# Fitting a nanobody to single-stranded DNA-binding protein

The binder, a nanobody, covers a patch of single-stranded DNA-binding protein where a helical stretch of basic and hydrophobic side chains lies near a strand that runs into a loop. All structures and binding effects here come from computation rather than measurement.

Target: MKTITVAGNIGKDAVTRTTQGGDKVTSWTVAVEERAGQEKRTIWFDCSLWGKRGEALAQYLTKGGRVAVSGDLSTREHEGRTYLTVRADQVTLLGGSQQTGGARASGAPAGGAPSNAPTFDDDIPFAPCVML

Starting binder: QVKLQESGGGLVQPGGSLRLSCASSVPITRFNIMGWYRQAPGKQRELVAGIPRAGATVYADSVKGRFTISRDDAKNTVFLQMNSLTTEDTAVYYCNALRLEGDDVYDYWGQGTQVTVSS

This is the structural model for those sequences.
């Protein structure tokens, strides 16, 4: 059993797809900053949420939003690269993107979100069956 | 029983403002997320803004910078402040609440309130 909880910024809008078996799966990416010595680096997670919960949340899982995801950690290999995957059990929408511009209308971007870096390899598609 | 009641719709001139309210019969802290959707005649219902119980608000691109969603947990009410209105904002506006329990999804809708932007 591999269980992980990560919190970070959504890298691209969530997409809901139907698998060959007729099941719904909703997929998005999460960027998590980590300190590597005196530097910061970004770890990317390919997240999925199966069923009606994923479908219901999809419109709220948008690029730049902050989210906490807990679930089963796994890996996927494609063309010699390893991708970190999370099959979500729980998803919590976090504050931050509007915190600097919310009720006070300050307008600043999400506080402490240093990177809107692209997802991992741009050429790797997220096929429904491959992500799980 | 969960009931959502919208109010604050009406007729307004372009460039004007309206504030919509959605009152809940139960504490809004029960819901994972509340939001506003709208449906113009002949179009599909679309998300306008969402506000999670804890977390960032979400806005459709077409309303960013003009609309603000907010909540008052003590009054069990969610608001949508709509500024700089255009005729493209004319629609029926619906309040929505989403509660997630395990694999179950509970989806609650109000009856809607008409917003009309015209000269």
């Amino acid at each position: 059993m591999k269980t992980i909880t990560v919190a970070g910024n959504i890298g691209k809008d969530a997409v809901t797809r139907t698998t060959q078996g007729g099941d719904k799966v909703t997929s998005w990416t999460v960027a998590v900053e980590e300190r590597a010595g005196q530097e910061k680096r970004t770890i990317w997670f390919d997240c999925s949420l199966w069923g009606k919960r994923g479908e219901a949340l999809a419109q709220y899982l948008t690029k730049g939003g902050r989210v906490a995801v807990s679930g089963d950690l796994s890996t996927r290999e494609h063309e010699g690269r390893t991708y970190l995957t999370v099959r979500a059990d729980q998803v919590t929408l976090l504050g931050g993107s509007q915190q600097t511009g919310g009720a006070r209308a300050s307008g600043a971007p999400a506080g402490g979100a240093p990177s809107n870096a692209p997802t991992f390899d741009d050429d790797i598609p997220f096929a429904p069956c491959v992500m799980l | 029983q969960v009931k959502l009641q919208e109010s604050g719709g009406g007729l307004v001139q372009p460039g004007g403002s309206l504030r919509l309210s959605c009152a809940s019969s139960v504490p809004i802290t029960r819901f994972n997320i509340m939001g506003w959707y709208r449906q113009a005649p002949g179009k599909q219902r679309e998300l306008v803004a969402g506000i999670p119980r804890a977390g960032a608000t979400v806005y459709a691109d077409s309303v960013k910078g003009r609309f603000t969603i907010s909540r008052d947990d003590a009054k069990n009410t969610v608001f949508l402040q709509m500024n700089s209105l255009t005729t493209e904002d004319t629609a029926v506006y619906y309040c929505n609440a989403l509660r997630l329990e395990g694999d179950d999804v509970y989806d609650y809708w109000g009856q809607g309130t008409q917003v009309t932007v015209s000269s």

Numbering is sequential along each chain, not by antibody convention. Initially, binder Ile33, Tyr37, Leu47 and Val58 surround target Tyr60, while the binder's CDR3 loop covers target Lys52, Arg53, Ala56 and Leu57. Each design is compared with the parent sequence, the best so far.

## Design 1: Leu100→Phe

Q: If you try Leu100→Phe in CDR3, what do you anticipate for binding?

A: A predicted improvement, so this becomes the parent sequence. Leucine rests on target Leu57; phenylalanine also reaches target Arg53, plausibly because a flat ring suits arginine's side chain. As the pose shifts, binder Val58 meets target Leu93, and binder Tyr37 loses its hydrogen bond to target Tyr60.

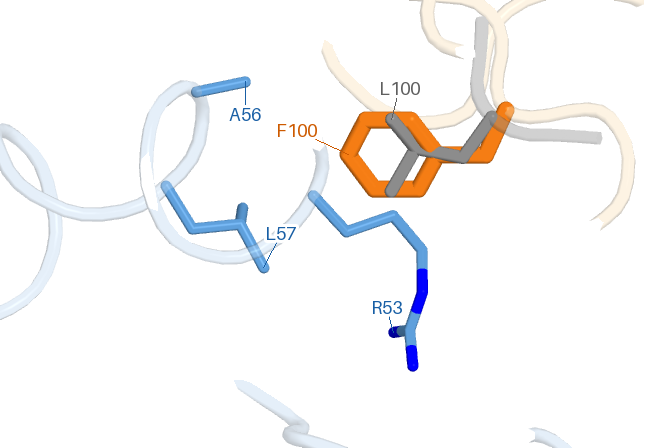
Leu100→Phe, with the old side chain gray, the new one orange, and target Arg53, Ala56 and Leu57 blue. Dashes in these pictures mark polar contacts in a single prediction; the description keeps to bonds found in a majority of the models.

## Design 2: Gly50→Pro

Q: How would Gly50→Pro in CDR2 change the interaction?

A: It is predicted to weaken it greatly. The glycine grazes target Tyr60, and with proline no reliable binding arrangement emerges. Proline may crowd this spot or distort the backbone.

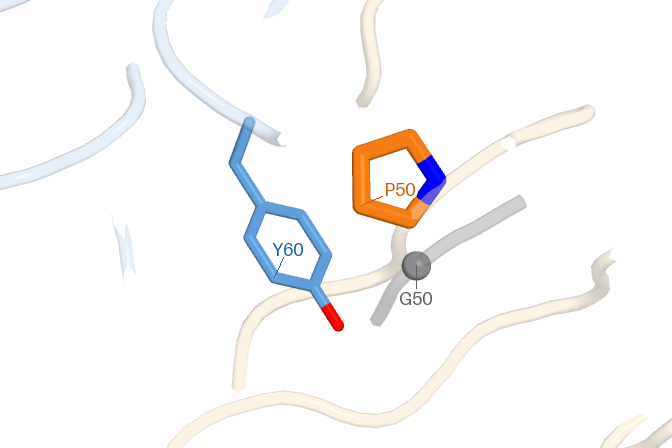
Gly50→Pro with target Tyr60.

## Design 3: Thr57→Lys/Phe100→Leu

Q: Is Thr57→Lys/Phe100→Leu predicted to strengthen or weaken binding?

A: Predicted to weaken it. In CDR2, lysine loses threonine's light touch on target Gly95; in CDR3, leucine gives up target Arg53. The shifted binder regains its Tyr37 hydrogen bond, but target Leu93 loses both binder Val58 and a backbone hydrogen bond with binder Ala56. Either mutation could be responsible.

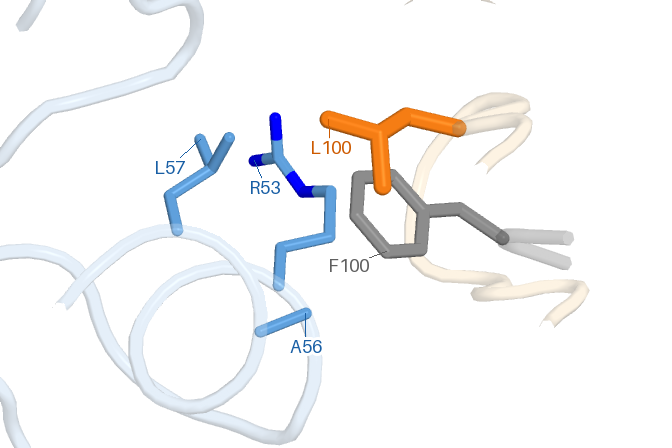
Phe100→Leu with target Arg53, Ala56 and Leu57.

## Design 4: Ile33→Phe/Phe100→Tyr

Q: Is binding preserved with Ile33→Phe/Phe100→Tyr?

A: No, predicted binding falls sharply. Ile33 in CDR1 normally lies against target Tyr60, and binder Phe100 against target Arg53 and Leu57. The variant cannot be placed with confidence, perhaps because one or both larger side chains fit poorly.

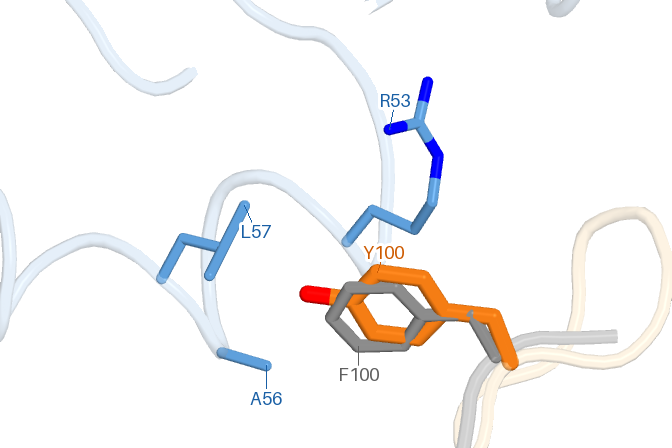
Phe100→Tyr overlaid on the parent's pose, with target Arg53, Ala56 and Leu57.

## Design 5: Gly35→Tyr

Q: Would Gly35→Tyr in CDR1 be a step backward?

A: Yes, modelled binding worsens greatly. The glycine just reaches target Tyr60, and the variant has no dependable pose. Glycine probably leaves room for the target's ring.

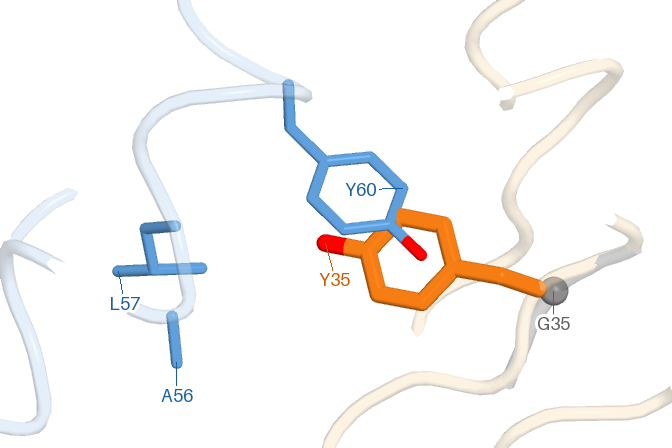
Gly35→Tyr overlaid on the parent's pose, with target Ala56, Leu57 and Tyr60.

## Design 6: Phe100→Tyr/Asp103→Ile

Q: Is Phe100→Tyr/Asp103→Ile in CDR3 likely to harm binding?

A: Yes, severe harm is predicted. Tyrosine keeps target Arg53 but loses target Leu57, whose greasy side chain may disfavor the hydroxyl. Isoleucine, like aspartate, merely brushes target Lys52. Binder Val105 leaves target Ala56, although binder Tyr37 gains a hydrogen bond to target Gln59. The mutations' effects cannot be separated.

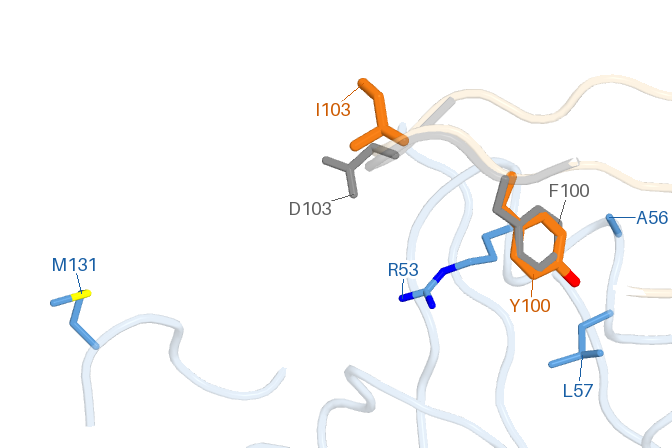
Phe100→Tyr/Asp103→Ile with target Arg53, Ala56, Leu57 and Met131.

## Design 7: Ala54→Gln/Phe100→Glu

Q: What would you expect from Ala54→Gln/Phe100→Glu?

A: A steep decline in computed binding, with no trustworthy pose. Ala54 in CDR2 only skims target Thr92. Glutamate might seem a partner for target Arg53, but it replaces the ring covering target Leu57 with a charge, a plausible cost.

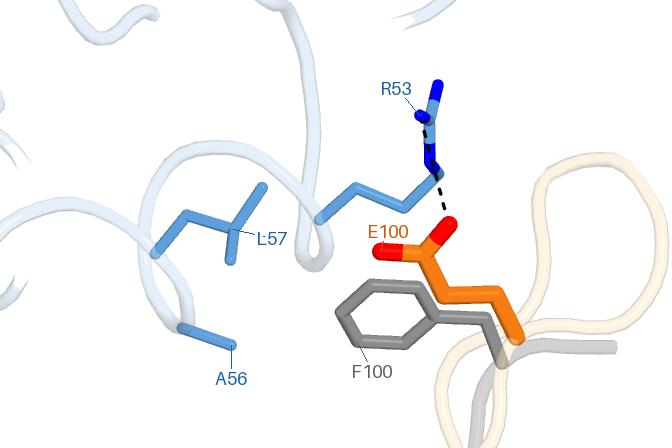
Phe100→Glu with target Arg53, Ala56 and Leu57.

## Design 8: Ala54→Ile/Thr57→Pro

Q: How would Ala54→Ile/Thr57→Pro in CDR2 change the interaction?

A: It is predicted to strengthen it, and both mutations join the parent sequence. The positions still only graze target Thr92 and Gly95, respectively, so contacts do not explain the gain. Proline may stiffen the loop, but neither mutation is tested alone.

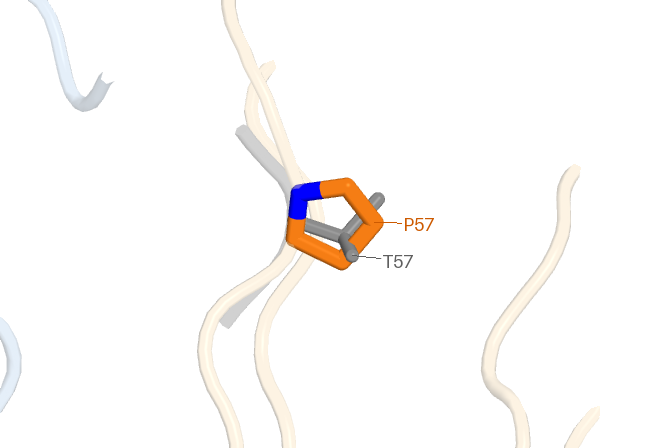
Thr57→Pro, with no target residue near enough to draw.

## Design 9: Ile33→Thr/Asp103→Ile

Q: Should Ile33→Thr/Asp103→Ile strengthen or weaken binding?

A: It is predicted to weaken it greatly, leaving the binder's placement uncertain. Smaller, more polar threonine may cover target Tyr60 poorly, and removing the CDR3 aspartate near target Lys52 may sacrifice some charge attraction.

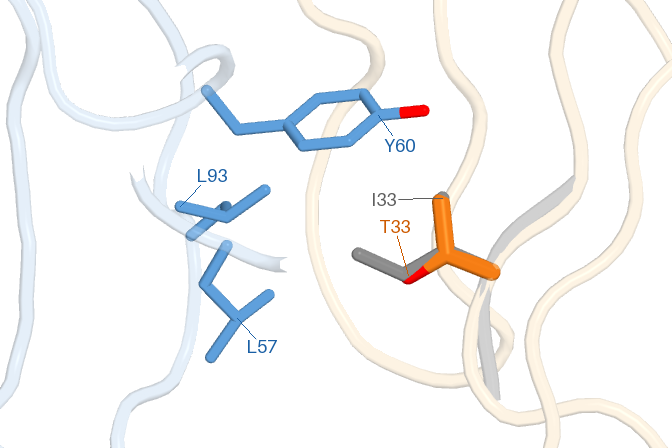
Ile33→Thr overlaid on the parent's pose, with target Leu57, Tyr60 and Leu93.

## Design 10: Ile54→Ala/Phe100→Leu

Q: Does Ile54→Ala/Phe100→Leu preserve binding?

A: No, predicted binding is much reduced. Leucine again holds target Leu57 without Arg53, which suggests the ring matters. Alanine brushes target Leu93 instead of Thr92. The pose shifts, bringing binder Ile33 onto target Leu93 but breaking CDR2's backbone bond and packing along target Leu93 and Leu94.

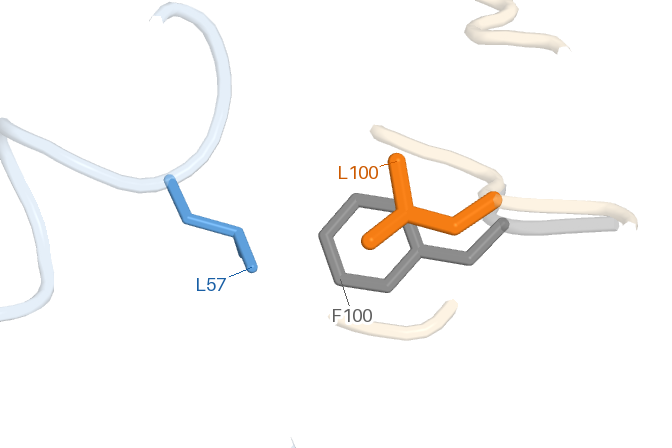
Phe100→Leu with target Leu57.

## Design 11: Gly55→Lys/Phe100→Gly

Q: Would Gly55→Lys/Phe100→Gly set the binder back?

A: Yes, predicted binding is far worse, and no convincing complex emerges. CDR3 loses the ring that covers target Arg53 and Leu57, while lysine may crowd CDR2 where glycine skims target Thr92 and Leu93.

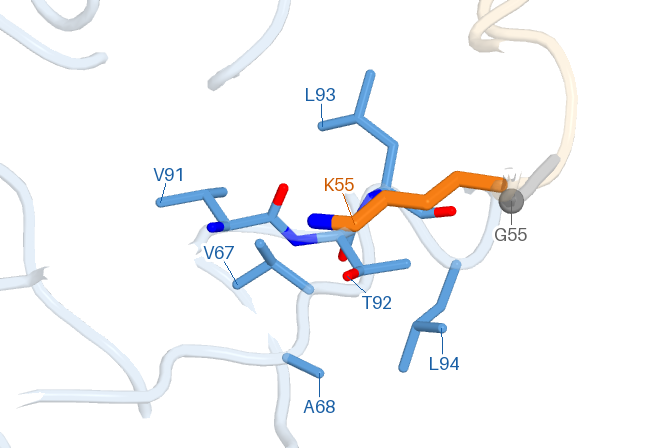
Gly55→Lys overlaid on the parent's pose, with target residues including Thr92, Leu93 and Leu94.

## Design 12: Ile33→Leu/Phe100→Ser

Q: Is Ile33→Leu/Phe100→Ser likely to be harmful?

A: Yes, it is predicted to be very harmful, with the pose unresolved. Small, polar serine probably cannot replace a ring against target Arg53 and Leu57. Whether leucine alone could replace isoleucine against target Tyr60 remains unknown.

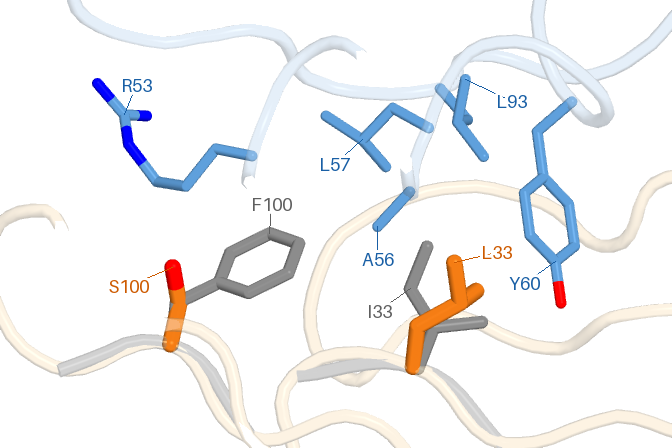
Ile33→Leu/Phe100→Ser overlaid on the parent's pose, with target residues including Arg53, Leu57 and Tyr60.

## Design 13: Thr29→Ser/Ala56→Gly

Q: If you try Thr29→Ser/Ala56→Gly in the binder, what do you anticipate?

A: A predicted improvement, and both mutations enter the parent sequence. Position 29 in CDR1 makes no lasting contact either way. In CDR2, glycine keeps the backbone bond to target Leu93 but loses alanine's packing against target Leu94. The contacts leave the gain unexplained, though glycine might ease backbone strain.

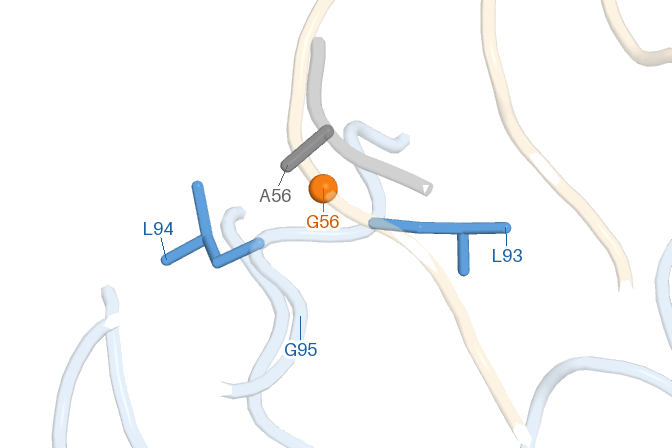
Binder Ala56→Gly with target Leu93, Leu94 and Gly95.

## Design 14: Pro57→Gly/Asp104→Arg

Q: How would Pro57→Gly/Asp104→Arg affect the interaction?

A: It would greatly weaken modelled binding. Proline only brushes target Gly95 and Gly96, whereas glycine forms a backbone hydrogen bond with the latter in a shifted pose. In CDR3, arginine loses aspartate's faint contact with target Lys52. A looser loop or charge repulsion may outweigh the new bond.

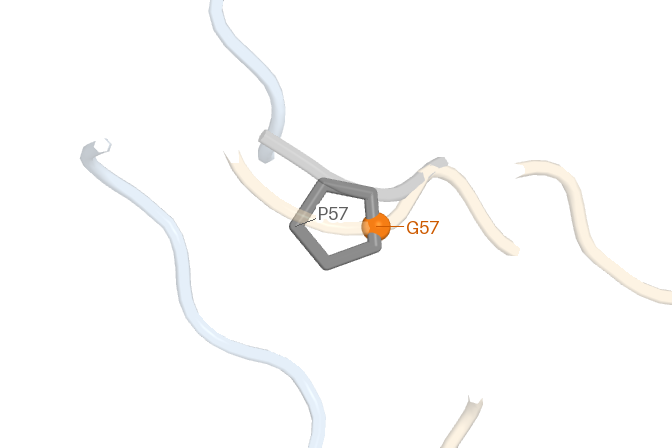
Pro57→Gly, with no target residue near enough to draw.

## Design 15: Arg30→Ile

Q: Is Arg30→Ile in CDR1 predicted to strengthen or weaken binding?

A: Neither; predicted binding stays about the same, and the parent sequence stands. This fits a position where neither side chain steadily engages the target.

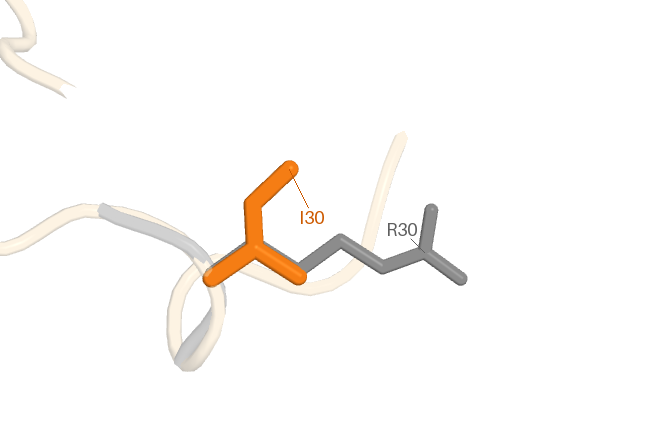
Arg30→Ile, with no target residue close enough to show.

## Design 16: Gly55→Phe

Q: Is binding preserved with Gly55→Phe in CDR2?

A: No, predicted binding drops steeply. Where glycine skims the strand, phenylalanine presses against target Thr92 and Leu94, and binder Pro52 meets target Leu93. But the shifted pose breaks the hydrogen bonds from binder Gly56 to target Leu93 and from binder Tyr37 to target Tyr60, both present in this parent sequence. The added packing apparently cannot compensate.

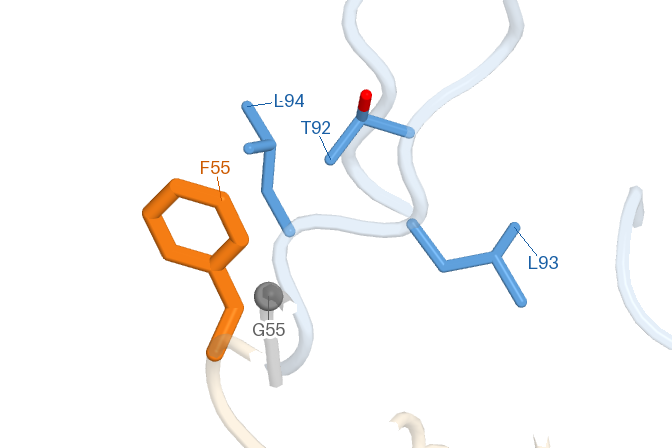
Gly55→Phe with target Thr92, Leu93 and Leu94.

## Design 17: Gly35→Leu/Asp103→Thr

Q: Would Gly35→Leu/Asp103→Thr be a step backward?

A: Yes, computed binding worsens greatly, with no credible pose. Leucine may crowd target Tyr60, as tyrosine seems to at this CDR1 position. Losing the CDR3 aspartate beside target Lys52 could contribute.

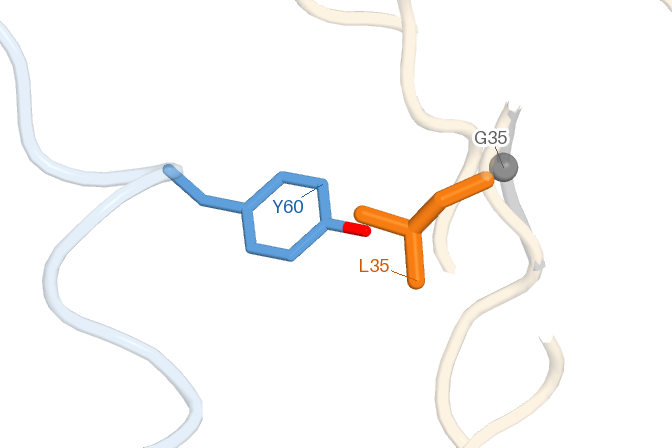
Gly35→Leu overlaid on the parent's pose, with target Tyr60.

## Thr29→Ser/Ala54→Ile/Ala56→Gly/Thr57→Pro/Leu100→Phe

Design 13, which carries these mutations, is the best overall and is predicted to bind far better than the starting binder, with a confidently modelled interface.

Final binder: QVKLQESGGGLVQPGGSLRLSCASSVPISRFNIMGWYRQAPGKQRELVAGIPRIGGPVYADSVKGRFTISRDDAKNTVFLQMNSLTTEDTAVYYCNALRFEGDDVYDYWGQGTQVTVSS

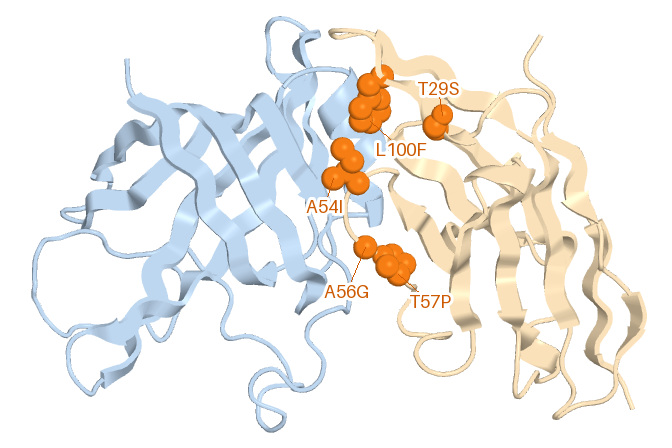
The final complex, with the target pale blue, the binder pale orange and the mutated side chains as orange spheres.

## What this target wants

The predictions favor a largely hydrophobic cradle for target Tyr60, built from binder Ile33, Leu47 and Val58, with a hydrogen bond from binder Tyr37. Nearby binder positions 35 and 50 fare best as glycine.

Along the helix, they favor phenylalanine at binder position 100, spanning target Arg53 and Leu57. Binder Leu98 and Val105 add nonpolar cover over target Ala56, with the valine also reaching target Lys52 and Arg53.

At the strand, they favor glycines at binder positions 55 and 56, with the latter's backbone bonded to target Leu93 and binder Val58 packed alongside. Binder Ile54 and Pro57 are favored as a pair.

The predictions argue against bulk at binder positions 35 and 55, proline at 50, and replacing Phe100. Changes to binder Ile33, Asp103 and Asp104 also warrant caution, though they appear only alongside other mutations. A new contact is not enough to improve predicted binding if it disturbs the existing fit.